Interviewer: The target is protein-L-isoaspartate O-methyltransferase from bacteria, possibly just one domain of it. These are the starting sequences.
Target: MVEKQLIPRGISNPRVLRAMGKKKVLEIGTGSGYQTAVLAELAGEVVTMEIHQSLAEKAAETLKEMGYENIRFVVGDGSLGYPSAAPYDGIIVTAGAPHLPQALTEQLAENGRLVIPVGARGYQMLTLIKKINGRLISSDLFLCSFVPLTGKDGWQAKSHA
Starting binder: QIIYYFDSSTELVPAVALVYAIFPEEGEKIKKLFRKRLERLGIGSDELEKMADELLEKIRENQ

Modelled complex:
Amino acid sequence: MVEKQLIPRGISNPRVLRAMGKKKVLEIGTGSGYQTAVLAELAGEVVTMEIHQSLAEKAAETLKEMGYENIRFVVGDGSLGYPSAAPYDGIIVTAGAPHLPQALTEQLAENGRLVIPVGARGYQMLTLIKKINGRLISSDLFLCSFVPLTGKDGWQAKSHA
Amino acid sequence: QIIYYFDSSTELVPAVALVYAIFPEEGEKIKKLFRKRLERLGIGSDELEKMADELLEKIRENQ
Repeated sequence: MVEKQLIPRGISNPRVLRAMGKKKVLEIGTGSGYQTAVLAELAGEVVTMEIHQSLAEKAAETLKEMGYENIRFVVGDGSLGYPSAAPYDGIIVTAGAPHLPQALTEQLAENGRLVIPVGARGYQMLTLIKKINGRLISSDLFLCSFVPLTGKDGWQAKSHA
Repeated sequence: QIIYYFDSSTELVPAVALVYAIFPEEGEKIKKLFRKRLERLGIGSDELEKMADELLEKIRENQ
């Protein structure tokens, strides 16, 4: 796994971020980085994962040019999350998974929120998971259709379909 | 029921819906952050408002 990061001094500390009322968020599927920028406006720290290195590099260049200093870019299998920076107050998955990846629920902080499309290719339920007193509370939000989450705990083949 | 189609090239629907799910108390700020992007892309703010209202209602039902 290749990790590219710029962390402002003293601001990435999870205890400092929580004291400031800021959340730590994991985004699975950086894409162009547009949603990543929106998250960076709302959260204290954003960790964003993209399986495609060229997309991650382009997004990182764009967001650095826009002046965001609270984003950590990670190239890797998003279905496994990023345990090194866990736990997360919010986890956003921008791709449809065949089932709820266990790593993401394990990396979710107490009182955290995970939003993820779960279901068959082309046809998923956008699902909200909350961790309350160590238990996962699942809520179905609405039907959706997202690109497939490629990874070990997601869909295996991206070239074929 | 409306199925929200989403691929990496459109960003619009997932950004709004997913961000509201994580930051349910930031509704007006989220709308402001996305409004200029949607206007540049020709997406009507009414679609954004409708999707945001539906998502917020779902989130409130599950608090």
How does this design sit?

Designer: The binder's first strand lines up with a target strand: the backbones of Y4 and F6 bond to the target's S145, and F6 also reaches V147. Helix 1 covers the greasy middle, with L18 and I22 both against the target's V115. V19, L33 and F34 meet V38, while F23, K29 and I30 gather around L42. In helix 3, L55 rests on L141 and F142, and N62 sits beside K130 and S139. No assay stands behind any of this: poses and effects on binding are all a model's predictions.

Interviewer: Start in the loop that opens the binder, with I2→L/I3→A.

Designer: It scores level with the baseline, so the starting design stays. I3 touches the target's Y123, L143 and C144; A3 holds none of them steadily, probably because alanine is so small. L2 finds no steady partner, and Y4 and F6 lose their backbone bonds to S145. The contacts don't explain why the score holds.

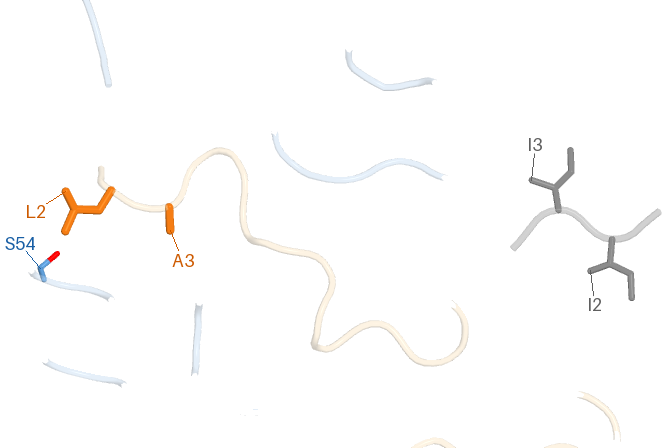
I2→L/I3→A, with old side chains in gray, new ones in orange and the target's S54 in blue. Each close-up shows one of several predicted models, with close polar atoms joined by dashes; the text goes by what most predictions agree on, which may be fewer bonds.

Interviewer: Same loop, different pair: Q1→D/I3→V.

Designer: Predicted to be harmless, and the baseline is unchanged. V3, like A3, keeps no steady hold on Y123, L143 or C144, and D1 loses the faint touch Q1 has on L143. Valine is also smaller than isoleucine, which may be why it falls short. Far away, N62's backbone bond moves from the target's K130 to S139.

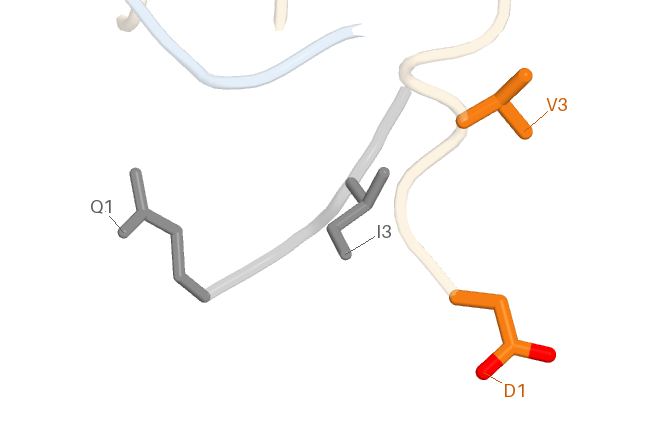
Q1→D/I3→V, old and new side chains overlaid.

Interviewer: Next is Q1→R/R37→H, pairing that first residue with one on helix 2.

Designer: Computed binding stays flat, and the baseline stands. H37 still rests on the target's Y34, as R37 does; a histidine ring is a plausible neighbor for a tyrosine. R1 makes no steady contact, and F6 loses its backbone bond to S145.

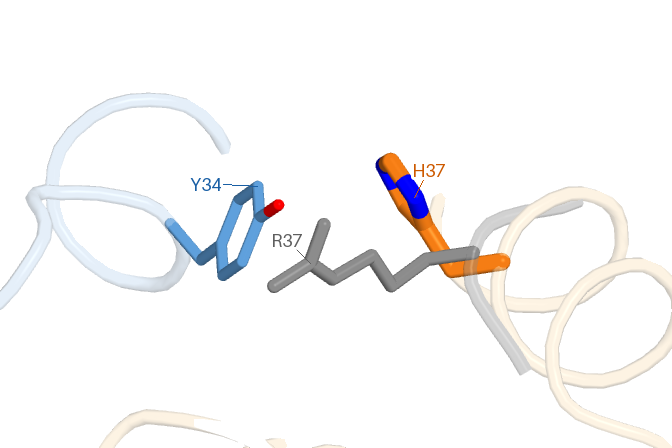
R37→H beside the target's Y34.

Interviewer: What about A17→W/F23→V/I30→Y, spread over helix 1, the loop after it and helix 2?

Designer: Computed binding goes down sharply, so the baseline stays. F23 lies against the target's K23, V25, L42 and A43, and I30 also covers L42; A17 only grazes F142. The model gives no pose for this variant that can be trusted, so its new contacts can't be read. Valine probably fills less of the space F23 occupies, but the three mutations can't be separated.

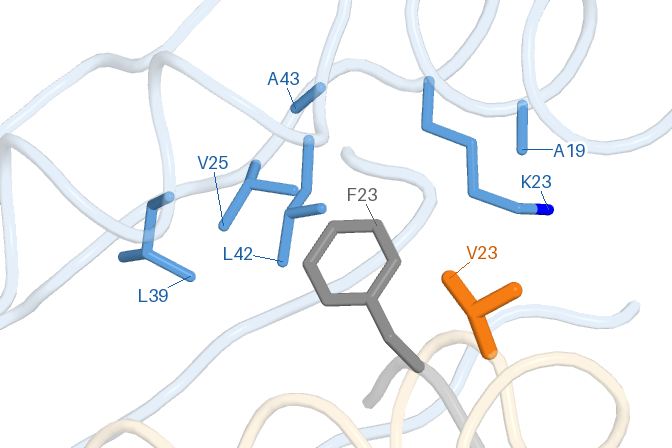
F23→V, with the target's K23, V25, L42 and A43 among the residues drawn.

Interviewer: Y4→W/F34→K changes the first strand and helix 2.

Designer: That variant is predicted to impair binding, and the baseline is kept. W4 holds on to F142 and the backbone bond with S145, and even adds C144. K34, though, only brushes the target's Y34 and V38, where F34 rests firmly. A charged lysine likely suits V38 less than an aromatic ring does. K29's side-chain bond to the backbone of E41 also goes.

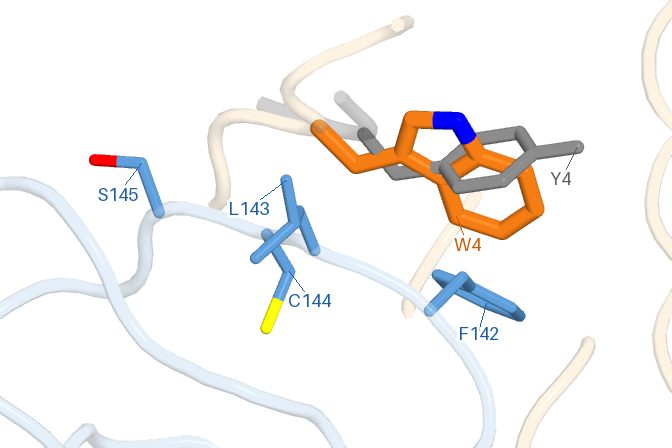
Y4→W near the target's F142, L143, C144 and S145.

Interviewer: Now three larger aromatics in loops: Q1→W/S8→Y/Q63→W.

Designer: It scores below the baseline, which stays. There are gains: Y8 reaches the target's G31 and E50, and W63 rests on R113 and L128. W1 finds nothing steady, however, and I3 loses Y123. The backbone bonds from F6 to S145 and from A21 to R113 disappear too. Perhaps the added bulk disturbs better-placed neighbors.

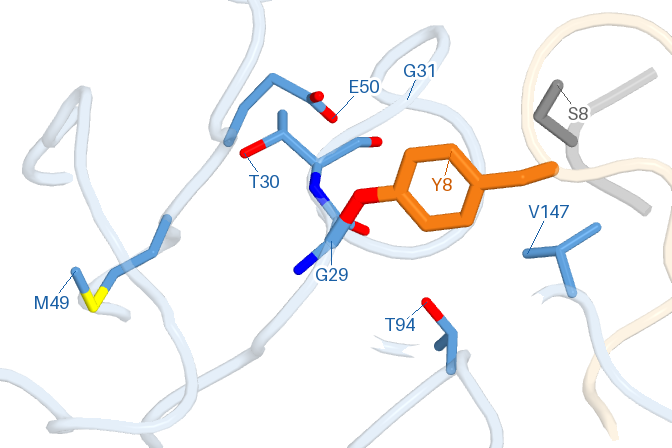
S8→Y, with the target's G31, E50 and V147 among the residues drawn.

Interviewer: P24→E/E26→D/L55→H touches the loop after helix 1, and helix 3.

Designer: Predicted to be harmful; the baseline doesn't move. P24 sits against the target's R113, E26 against L42, and L55 against L141 and F142. Again the modelled pose is too uncertain to show what replaces them. Histidine is more polar than leucine, so it may be a poor trade beside L141 and F142, but no single mutation can be blamed.

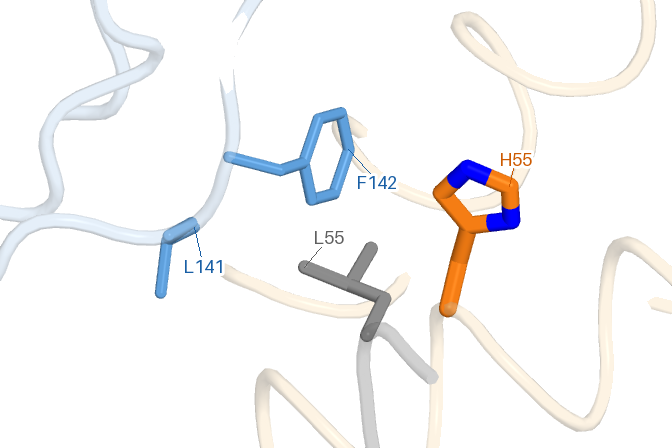
L55→H near the target's L141 and F142.

Interviewer: How does L18→W/N62→Y do, one mutation mid-helix 1 and the other near the binder's end?

Designer: Computed binding goes down, and the baseline remains. W18 keeps all of L18's neighbors: the target's I92, T94, V115, L126 and F146. Y62 keeps its backbone bond to K130 and gains L141, but loses the side-chain bond to S139. Tryptophan may simply be too big for a space that leucine fills, though the contacts don't prove it.

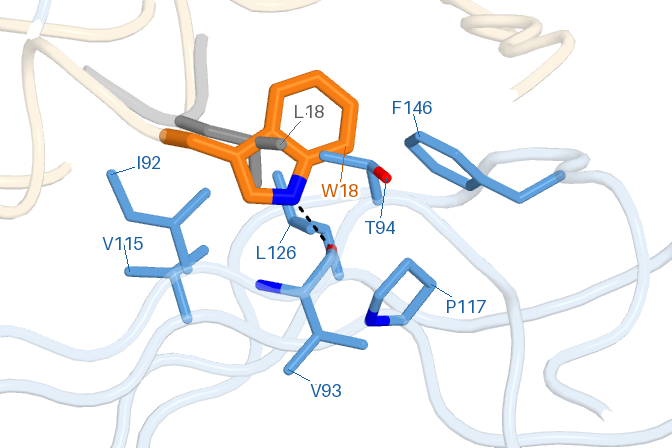
L18→W among the target's I92, T94, V115, L126 and F146.

Interviewer: Back to the strand, with Q1→E/Y4→H.

Designer: No real change is predicted, so the baseline holds. H4 gives up F142 and the backbone bond, and just grazes the target's S145. E1 touches L143 as lightly as Q1 does. Meanwhile K58 gains a side-chain bond to the backbone of L141, and that extra polar contact may offset some of the loss.

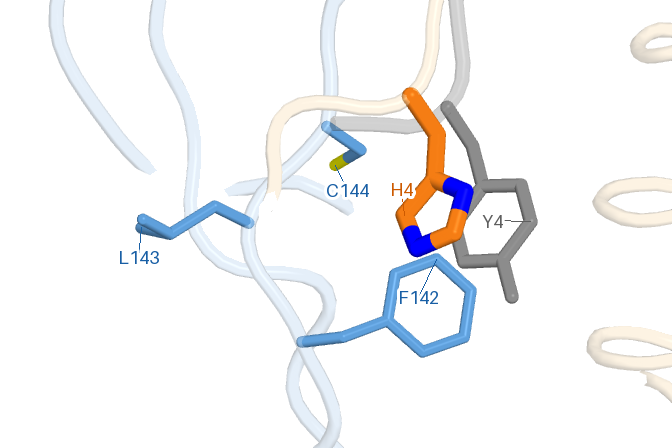
Y4→H near the target's F142, L143 and C144.

Interviewer: And I22→W/K29→F/I30→D, across helices 1 and 2?

Designer: This one scores far below the baseline, which stays. I22 lies against the target's G90, R113 and V115. K29 bonds to the backbone of E41 and, with I30, covers L42. No reliable pose emerges for the variant. An acid at 30 is probably unwelcome beside a leucine, but its share of the drop is unknown.

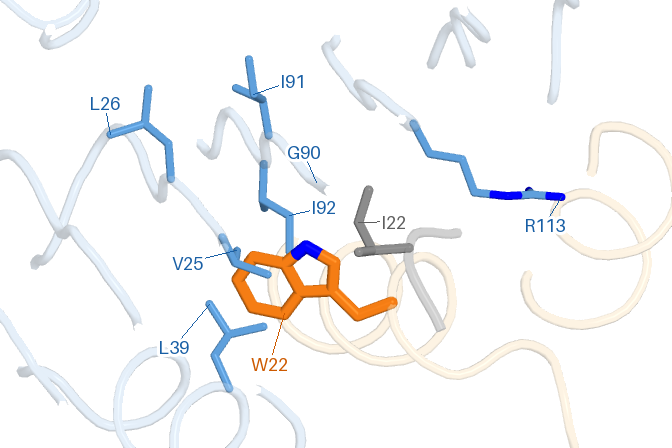
I22→W, with the target's V25, G90, I91 and R113 among the residues drawn.

Interviewer: Consider A15→S/N62→K, one on helix 1 and one on helix 3.

Designer: It is predicted to improve binding and becomes the new baseline. S15 keeps the target's Q35, adds a hydrogen bond to it and touches Y34. K62 trades K130 and S139 for a side-chain bond to the backbone of D140 and contact with L141. Serine's polar group likely suits Q35 better than alanine does. Which mutation matters more is open.

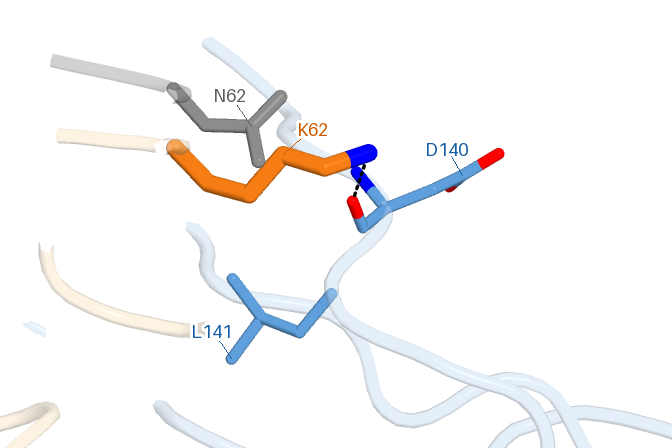
N62→K beside the target's D140 and L141.

Interviewer: From that baseline, E11→R/L12→N/S15→A works around the start of helix 1.

Designer: The variant scores below the baseline, so S15 and K62 stay. R11 loses E11's bond to the target's S32, N12 loses L12's contact with Y34, and A15 still touches Q35 but without the hydrogen bond. Alanine has no polar group to make one, a likely part of the cost.

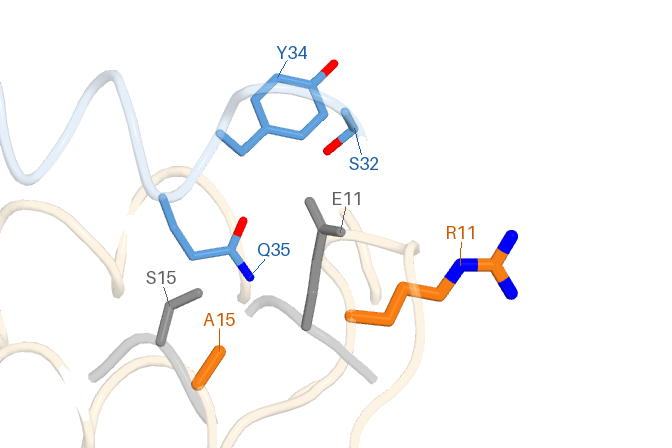
E11→R and S15→A near the target's S32, Y34 and Q35.

Interviewer: D7→N/E11→R/L55→F combines two loop positions with helix 3.

Designer: Predicted to impair binding; the baseline stays. N7 touches nothing steadily, and neither does D7. R11 again loses the bond to S32. F55 still rests on the target's F142, but nearby I59 no longer does, perhaps because the larger ring takes up the room.

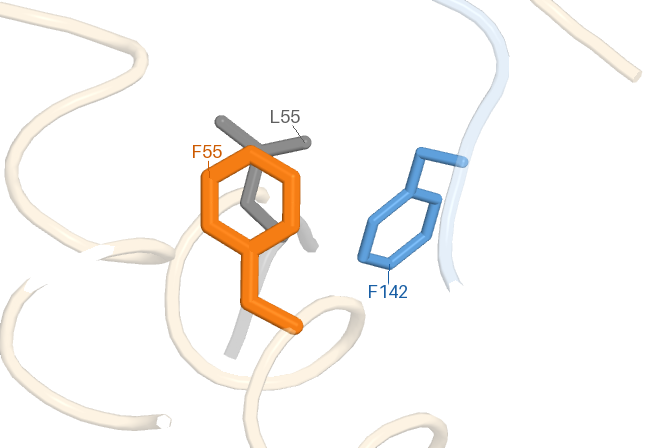
L55→F beside the target's F142.

Interviewer: Then Y4→P/L33→V/F34→L, on the strand and helix 2.

Designer: Computed binding goes down, and the baseline is kept. P4 loses F142 and the backbone bonds with the target's L143 and S145, while I3 and Y5 drop contacts as well. Proline is poorly suited to backbone pairing, which probably hurts here. V33 and L34 both touch V38, so helix 2 shows no obvious loss.

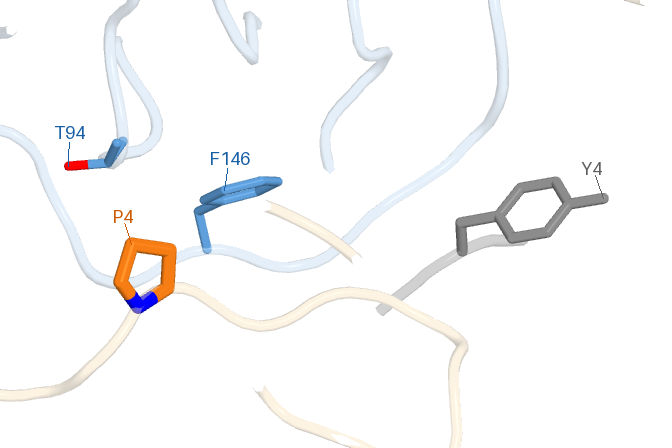
Y4→P, with the target's T94 and F146 drawn.

Interviewer: V19→I/L55→F makes two greasy-for-greasy swaps.

Designer: It still scores below the baseline, which stands. I19 meets the same target residues as V19, namely Q35, V38 and L39, and F55 keeps F142. Elsewhere, S15 loses Y34 and E26 loses L42. The added size may cause those shifts, but the contacts give no firm explanation.

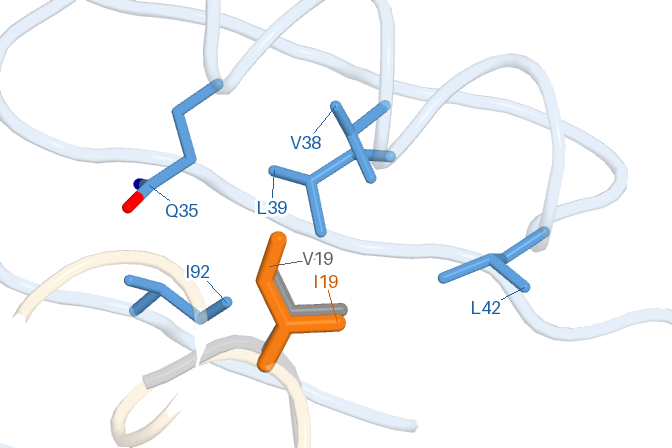
V19→I, with the target's Q35, V38 and L39 among the residues drawn.

Interviewer: What does F6→Y/L55→F do?

Designer: Harmful, by prediction, so the baseline is unchanged. F6 sits among the target's F142, C144 and F146 and shares a backbone bond with S145; Y6 keeps none of that. Tyrosine's hydroxyl is likely a poor fit for such greasy company. I3 gains a backbone bond with L143 but loses Y123 and C144.

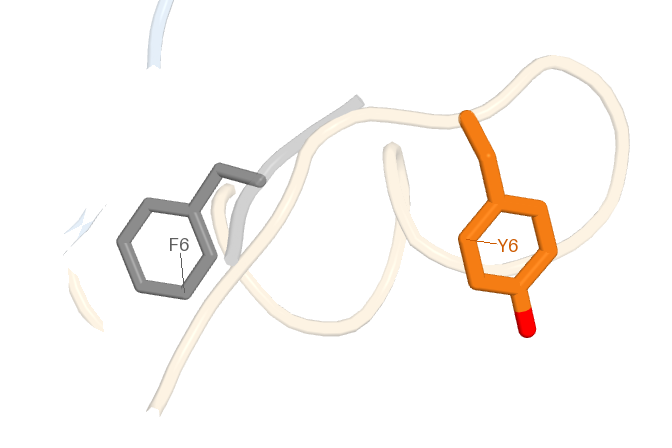
F6→Y, old and new side chains overlaid.

Interviewer: Now E26→Y/R37→E/L48→R: a loop, helix 2 and helix 3.

Designer: Computed binding goes up, and this variant is the new baseline. Y26 rests on the target's L42, as E26 does, and an aromatic ring probably suits a leucine better than a charged acid. E37 keeps Y34, while R48, like L48, has no steady contact. The bonds from E11 to S32 and from K29 to E41 vanish, so neither looks essential. The credit can't be divided among the three.

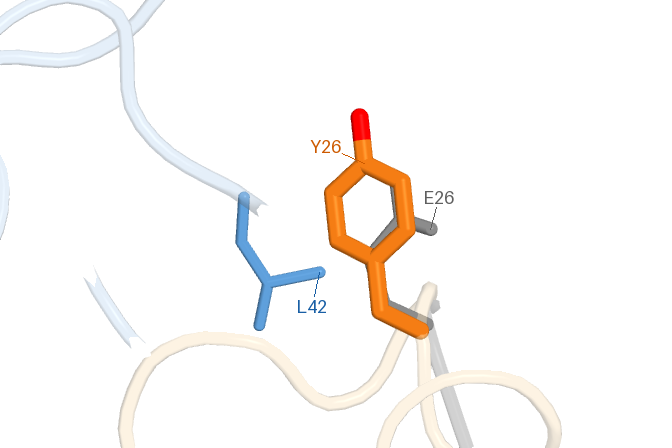
E26→Y beside the target's L42.

Interviewer: On top of that, F6→Y/V19→I/Q63→N.

Designer: Predicted to be very harmful, so the baseline holds. Y6 again loses F142, C144, F146 and the bond with S145, plausibly for the same reason of polarity. I19 keeps V19's neighbors, and N63 keeps the hydrogen bond to the target's R113. I3 also lets go of L143 and C144.

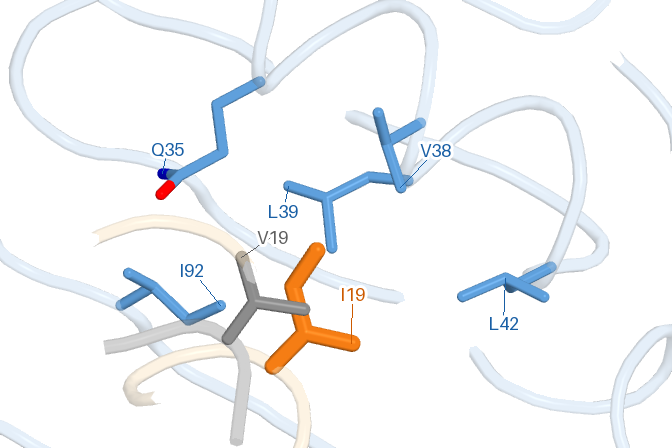
V19→I, with the target's Q35, V38, L39 and I92 among the residues drawn.

Interviewer: And L18→M/Y26→V?

Designer: It scores far below the baseline, which stays. M18 touches everything L18 does, but V26 leaves the target's L42 for M20, probably because valine is too small to cover both. K29 loses L42 as well, and I22 loses V25 and G90. A new salt bridge from E25 to the target's K23 doesn't make up for it.

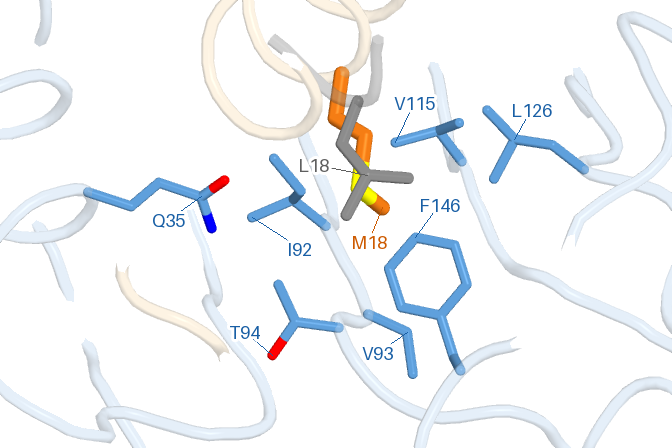
L18→M, with the target's I92, V115, L126 and F146 among the residues drawn.

Interviewer: Which design comes out on top overall?

Designer: The one carrying A15→S, E26→Y, R37→E, L48→R and N62→K. It is predicted to bind far better than the starting design.
Final binder: QIIYYFDSSTELVPSVALVYAIFPEYGEKIKKLFRKELERLGIGSDEREKMADELLEKIREKQ

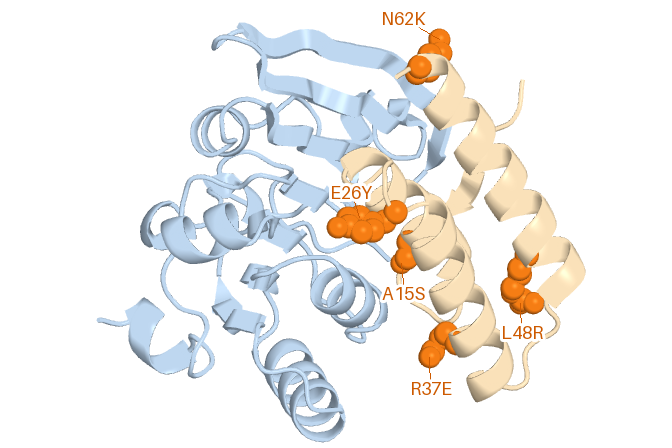
The whole final complex, target pale blue and binder pale orange, with changed side chains as orange spheres.

Interviewer: So what does this target want from a binder?

Designer: The predictions favor a greasy center, with leucine at 18, valine at 19 and isoleucine at 22. Every variant that changes one of these scores lower, even when the contacts survive, though always alongside other mutations. Phenylalanine at 6 belongs among F142, C144 and F146; both variants with tyrosine there lose. Around L42, they favor phenylalanine at 23, isoleucine at 30 and an aromatic at 26, where aspartate and valine both appear in losing variants. Leucine at 55 also looks worth keeping.

At the rim, polar groups pay: serine at 15 for Q35, and lysine at 62 for the backbone of D140. Position 37 is forgiving, since arginine, histidine and glutamate all touch Y34. Positions 1 and 3 tolerate several small changes, and 4 accepts histidine.

What to avoid, with the doubt that comes from mutations tested together: proline in the pairing strand, lysine at 34, an acid at 30, and extra bulk at 18 or 22. A kept contact is no guarantee of a good score.